# Reshaping a nanobody against CheY

The target is the putative chemotaxis response regulator receiver protein CheY from Nitrosopumilus.

Target sequence: MKPTVLIVDDDQETAEIMSDLLSLRSIEVLALGYNGKEAVELYQKHSPDVVMMDYWMPEFDGLYGLQGIRNIDSEAKVIIITGSPDHECSKELFESKPSAVIQKPFDTNKLIALIDKISLGDVVKVDTKTKKS

Starting nanobody, numbered sequentially along the chain: EVQLLESGGGLVQPGGSLRLSCAASGFTFSKHYMSWVRQAPGKGPEWVSGITSDGAYTYYADSVKGRFTISRDNSKNTLYLQMNSLRAEDTAVYYCAKREHDFGGPSEYYRGQGTLVTVSS

Here is the predicted structure of the unmutated complex.
Amino acid sequence: MKPTVLIVDDDQETAEIMSDLLSLRSIEVLALGYNGKEAVELYQKHSPDVVMMDYWMPEFDGLYGLQGIRNIDSEAKVIIITGSPDHECSKELFESKPSAVIQKPFDTNKLIALIDKISLGDVVKVDTKTKKS
Amino acid sequence: EVQLLESGGGLVQPGGSLRLSCAASGFTFSKHYMSWVRQAPGKGPEWVSGITSDGAYTYYADSVKGRFTISRDNSKNTLYLQMNSLRAEDTAVYYCAKREHDFGGPSEYYRGQGTLVTVSS
């Protein structure tokens, strides 16, 4: 019924803010993680419907986390969050097939709608591509 | 130990204003994102507003946006909620909240005893 999510961001305050904003809209935040290695560990522990993961994190970044999760569950739903998708996101990231890439700052309503769509299964690809930031 | 003490609640007419305060201790207040959460009788908790540790960014539930203003004074370890244009549906116990964050665990709130706001004619 309610989508379950993990939030992974090296900035504790950002993760807490996101958790509050999602919880307002009937999304259950199962845990917070702070790097890509923790994302993999938490995925195994919690089996969330969606992982929301920042791209830039020290040591174990969003690419590391995405690839690690894909090794565990090829069908995992992972949203990558980035400040500058055109400049930050590598070819390797897109080849690892994130479920979506979202640019910061983002509209909470659009984020919640995306989580709902992704948690119910694959939807039209138009939501994972933007022509211009 | 974390302590949060809310005050400033009371009875007010629709359209009125109240200012809530929260005195914080037992942690480094200036390093923590802070929230207001409210709970109406017979309902579950509802997040109302949040503010970053340095006060630079504020966030509001749609139901209060434009009417409520969150603020903080890090020199006094105090969180505030200015509530204007109050409506009957704002009647609730209001809690100052800080998230407890342990690695790998669910994020939970520390909160105080709350302060009751009643909006009634």

All structures and binding effects described here are computed predictions, with no laboratory measurement behind them.

## 1. Y109A

What happens when Y109A trims a tyrosine in the binder's CDR3 loop? Computed binding goes down. In the starting design, our first template, Tyr109 hydrogen-bonds to target Asp20. Alanine cannot make that bond, which probably explains the loss, and the template stays.

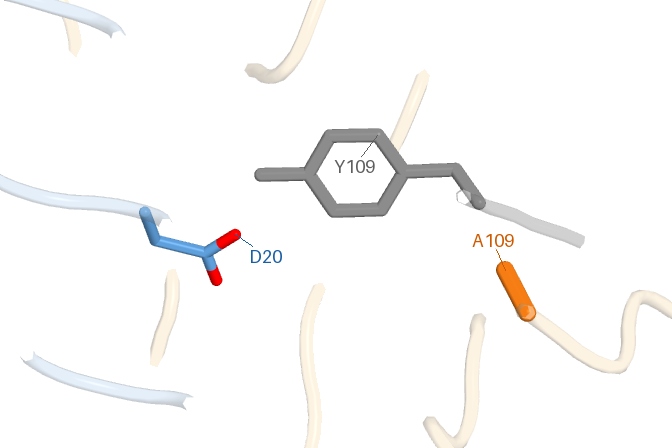
Y109A beside target Asp20, with the old side chain gray, the new one orange and the target residue blue. Only one of the repeated predictions is pictured each time, with dashes for its possible hydrogen bonds; the discussion ignores those that don't recur across predictions.

## 2. H101N, F103D, P106S

How does CDR3 take H101N, F103D and P106S together? The candidate underperforms in silico and is dropped. In the template, binder His101 hydrogen-bonds to and rests against target Tyr34, Phe103 lies against target Glu38, and Pro106 grazes target Leu30. The candidate cannot be placed reliably, and no single substitution can be blamed.

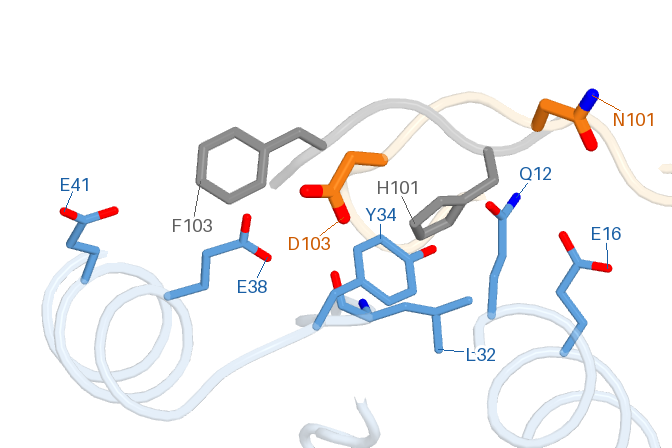
F103D and H101N, with target residues including Tyr34 and Glu38.

## 3. F103Y

Does one added hydroxyl matter, as in F103Y? It does: computed binding falls, so the binder keeps Phe103. Tyrosine retains the ring that meets target Glu38, but its placement is uncertain, and the contacts leave this result unexplained.

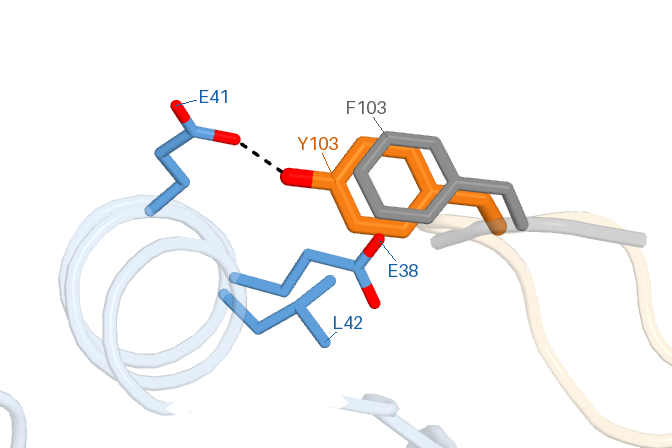
F103Y near target Glu38, Glu41 and Leu42.

## 4. Y109V

What about a branched hydrophobic side chain, through Y109V? Computed binding drops sharply, and the template stands. Like alanine, valine cannot replace the hydrogen bond to target Asp20. Without a dependable model of the complex, why it costs more than alanine is unclear.

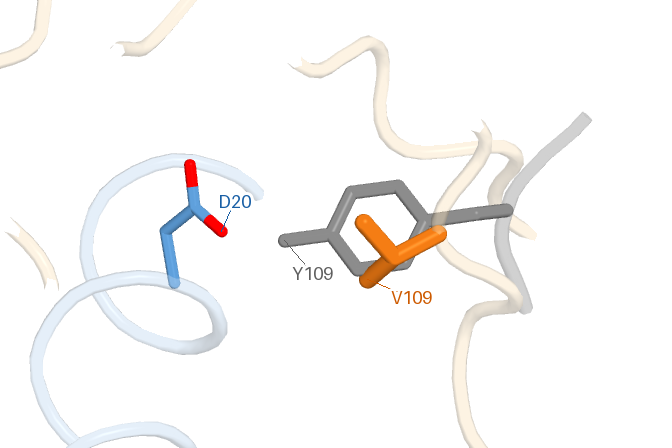
Y109V beside target Asp20.

## 5. G105Q, P106A, Y109E

Where does combining G105Q, P106A and Y109E lead? This candidate underperforms in silico and is set aside. Binder Gly105 originally skims target Leu30, Ala31 and Leu32, with its neighbor Pro106 making only slight contact. The new geometry is unresolved, but Glu109 would offer target Asp20 a like charge in place of a hydrogen bond, one plausible contributor.

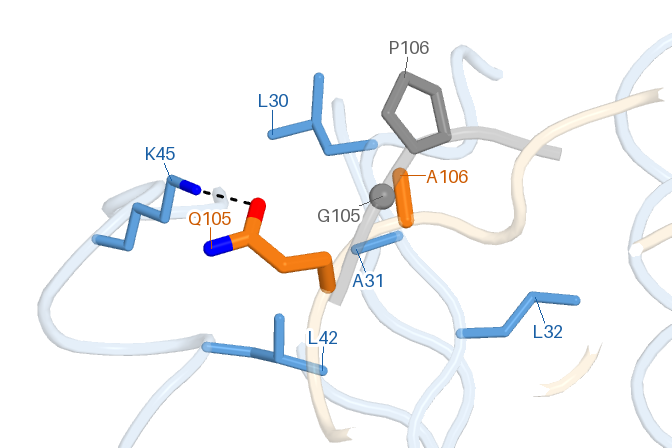
G105Q and P106A, with target residues including Leu30, Ala31 and Leu32.

## 6. H101D, F103D, P106S

How does a more acidic loop fare, with H101D, F103D and P106S? Computed binding declines, leaving the template unchanged. The binder loses the rings that met target Tyr34 and Glu38, and no trustworthy arrangement emerges. Repulsion between the new aspartates and this acidic surface is a possible cause.

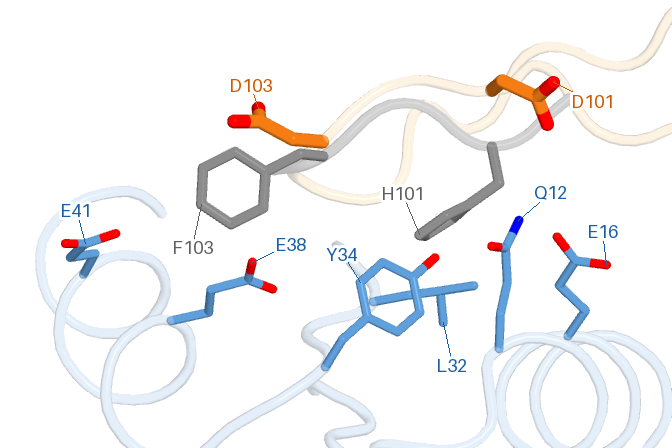
F103D and H101D, with target residues including Glu16, Tyr34 and Glu38.

## 7. Y33S

Turning to CDR1, what does Y33S do? It underperforms the template in silico and is discarded. Binder Tyr33 lies along a target helix, against Glu13, Glu16, Ile17 and Asp20, and hydrogen-bonds to that aspartate. Serine's contacts are uncertain, but it is probably too short to do either job.

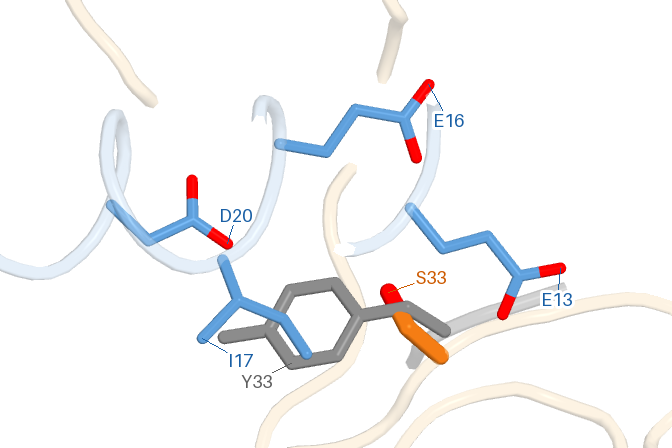
Y33S facing target Glu13, Glu16, Ile17 and Asp20.

## 8. F103L, G105E, Y109W

What follows from F103L, G105E and Y109W together? Computed binding goes down steeply, and none is kept. The binder trades away its ring against target Glu38, its glycine near target Leu32 and its Tyr109 hydroxyl bonded to target Asp20. Tryptophan can donate a hydrogen bond, though with different geometry. With no reliable complex, the three effects cannot be separated.

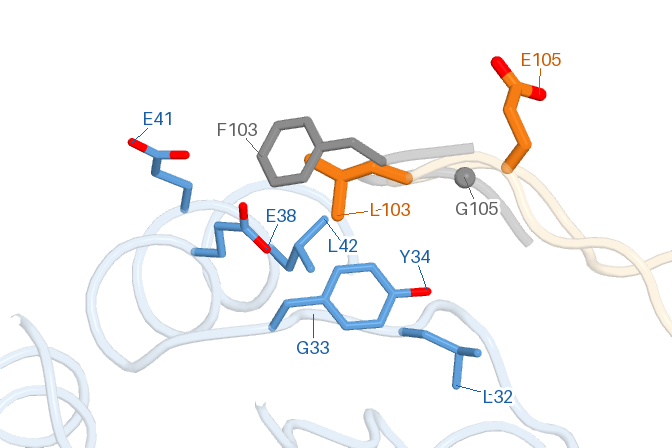
F103L and G105E, with target residues including Leu32, Tyr34 and Glu38.

## 9. Y33L

Can leucine stand in for tyrosine, as in Y33L? Computed binding goes down, so the binder retains Tyr33. Leucine might suit target Ile17, but it lacks both the flat ring and the hydroxyl for target Asp20. That reasoning rests on chemistry, since the candidate's placement is unsettled.

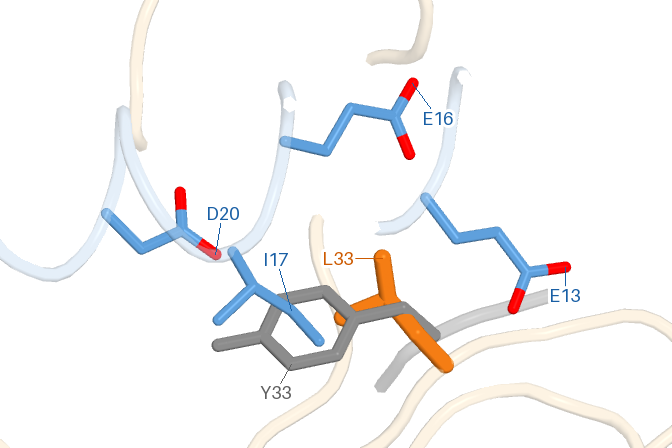
Y33L facing target Glu13, Glu16, Ile17 and Asp20.

## 10. Y33D

And if Y33D puts a charge there? The candidate underperforms by a wide margin in silico and is dropped. No convincing complex is predicted. Aspartate would give up the ring's packing and face target Glu13, Glu16 and Asp20, so repulsion may explain the larger penalty.

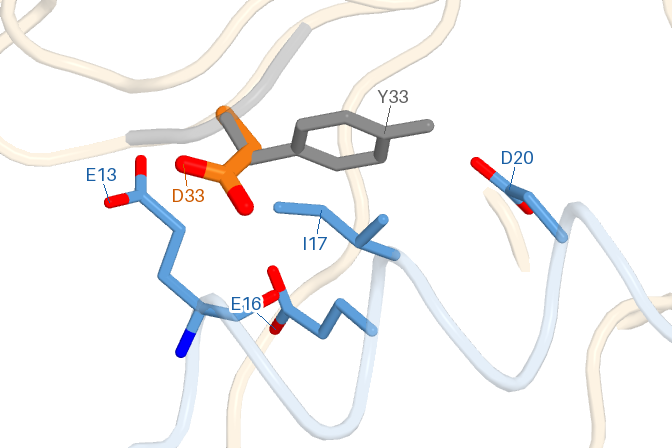
Y33D laid onto the earlier design's pose, with target Glu13, Glu16, Ile17 and Asp20.

## 11. Y33R, R99K, P106I

What of the opposite charge, Y33R, joined by R99K and P106I? Computed binding falls heavily, and the template holds. There, binder Arg99 leans on target Glu16 and forms a salt bridge with target Asp20. The new contacts are unknown, but altering two partners of that aspartate at once may outweigh any added attraction.

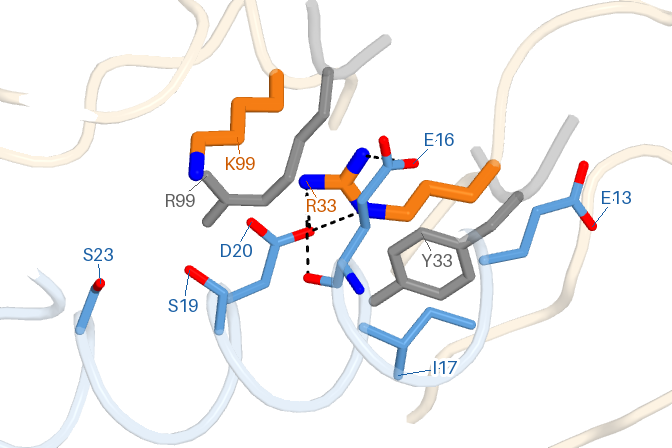
Y33R and R99K, with target residues including Glu13, Glu16 and Asp20.

## 12. S107N

What does S107N do in CDR3? It outperforms the starting design in silico and becomes the template. Binder Ser107 only brushed target Leu32, whereas Asn107 hydrogen-bonds to target Ser19 and the backbone of target Val29. The longer amide appears to reach partners that serine cannot. Binder His101 also gains packing and a hydrogen bond with target Glu16.

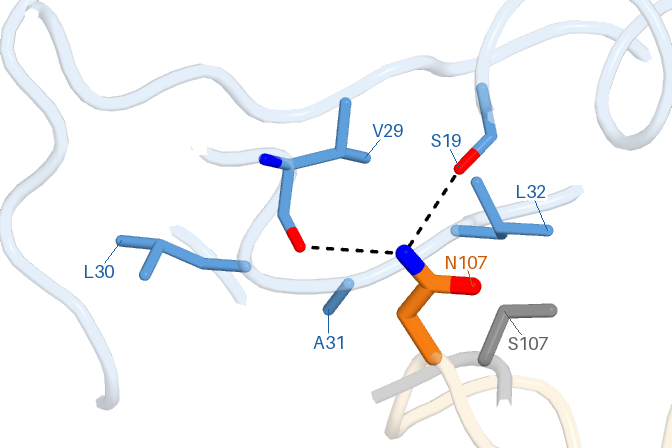
S107N among target Ser19, Val29, Leu30, Ala31 and Leu32.

## 13. F103D, G104F, P106S

How do F103D, G104F and P106S fare on this template? Computed binding goes up, and all three are carried forward. Binder Phe103 has no stable contact by now, nor does its replacement. Where Gly104 grazed target Leu32, Phe104 nestles against target Tyr34, Glu38, Glu41 and Leu42. Binder Ser106 lightly meets target Leu32, where proline had no steady partner.

Elsewhere, binder Asn107 gains packing against target Leu32, while binder Thr52 loses its packing against target Glu13. The new ring is a plausible contributor, but this candidate does not isolate it.

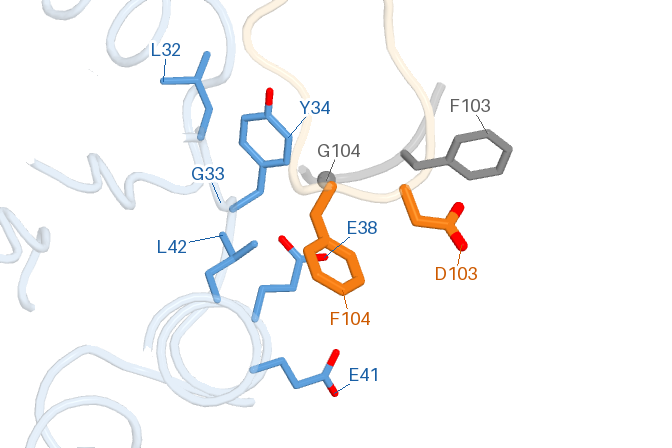
G104F and F103D, with target residues including Tyr34, Glu38, Glu41 and Leu42.

## 14. Y109K

What does lysine bring, through Y109K? The candidate outperforms in silico and takes over as template. Tyrosine's hydrogen bond to target Asp20 becomes a salt bridge, a charge pairing that alanine, valine, glutamate and tryptophan cannot offer.

The neighbors rearrange too. Binder Ser35 and Arg99 release target Asp20, and Arg99 exchanges a hydrogen bond with target Ser19 for one with target Tyr34 while settling against target Leu32. Lysine may free the arginine for this other role.

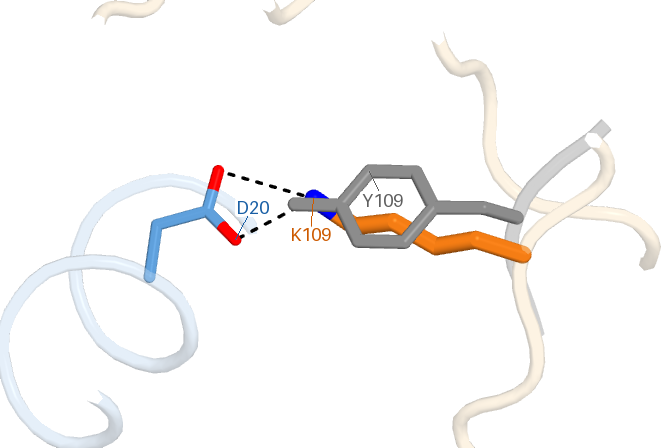
Y109K beside target Asp20.

## 15. F104R

How does F104R compare with the template? Computed binding goes down a long way, so Phe104 stays. Its ring covers target Tyr34, Glu38 and Leu42, whereas arginine hardly reaches that leucine. Hydrogen bonds from binder Arg99, Gly105 and Asn107 to target Tyr34, Leu32 and Ser19, respectively, also vanish, although Arg99 regains its bond to Ser19. Despite the nearby glutamates, this patch seems to prefer ring packing to positive charge.

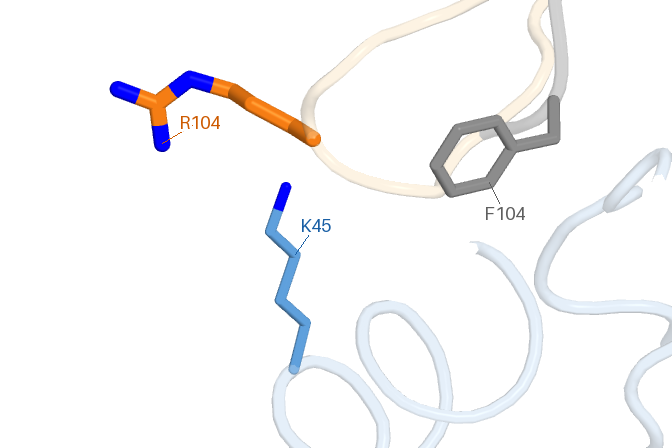
F104R with target Lys45, the old binder laid onto the new pose.

## 16. S106F

What happens when S106F adds a ring two positions along? The candidate greatly underperforms in silico and is not kept. Binder Ser106 sits just within reach of target Leu30, Ala31, Lys45 and His46. Phenylalanine may crowd that spot or distort the loop, though no reliable structure shows which.

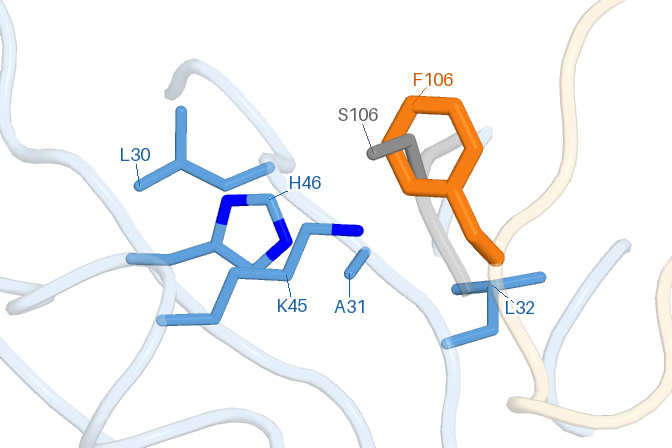
S106F near target Leu30, Ala31, Leu32, Lys45 and His46.

## The resulting design

Candidate 14 is the best overall, carrying F103D, G104F, P106S, S107N and Y109K. It far outperforms the starting nanobody in silico, and its interface is predicted with confidence.

Final sequence: EVQLLESGGGLVQPGGSLRLSCAASGFTFSKHYMSWVRQAPGKGPEWVSGITSDGAYTYYADSVKGRFTISRDNSKNTLYLQMNSLRAEDTAVYYCAKREHDDFGSNEKYRGQGTLVTVSS

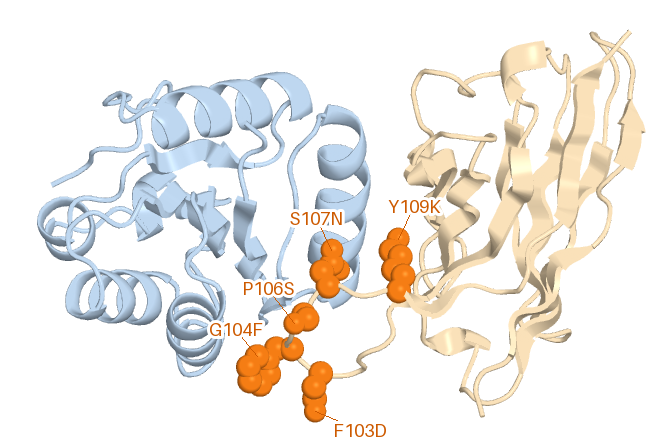
The final complex, with the target pale blue, the binder pale orange and the side chains that differ from the start as orange spheres.

So what does this target want? Along its helix from Glu13 to Leu24, the predictions favor aromatic packing and polar partners for Asp20. Binder Tyr33 and Trp47 supply both, and Lys109 adds a salt bridge. Binder Thr52 and Ser53 meet target Glu13, while Tyr59 and Ala61 cover target Ile17 and Leu24, though no candidate varies these four.

In CDR3, the predictions favor a ring at 104 against target Tyr34, Glu38 and Leu42, and an amide at 107 linking target Ser19 and Val29. Binder Arg99 bonds to target Tyr34, and the backbones of binder Gly105 and Asn107 pair with those of target Leu32 and Leu30.

The same predictions argue against replacing binder Tyr33, leaving position 109 unable to bond to target Asp20, putting arginine at 104, or placing a bulky ring at 106.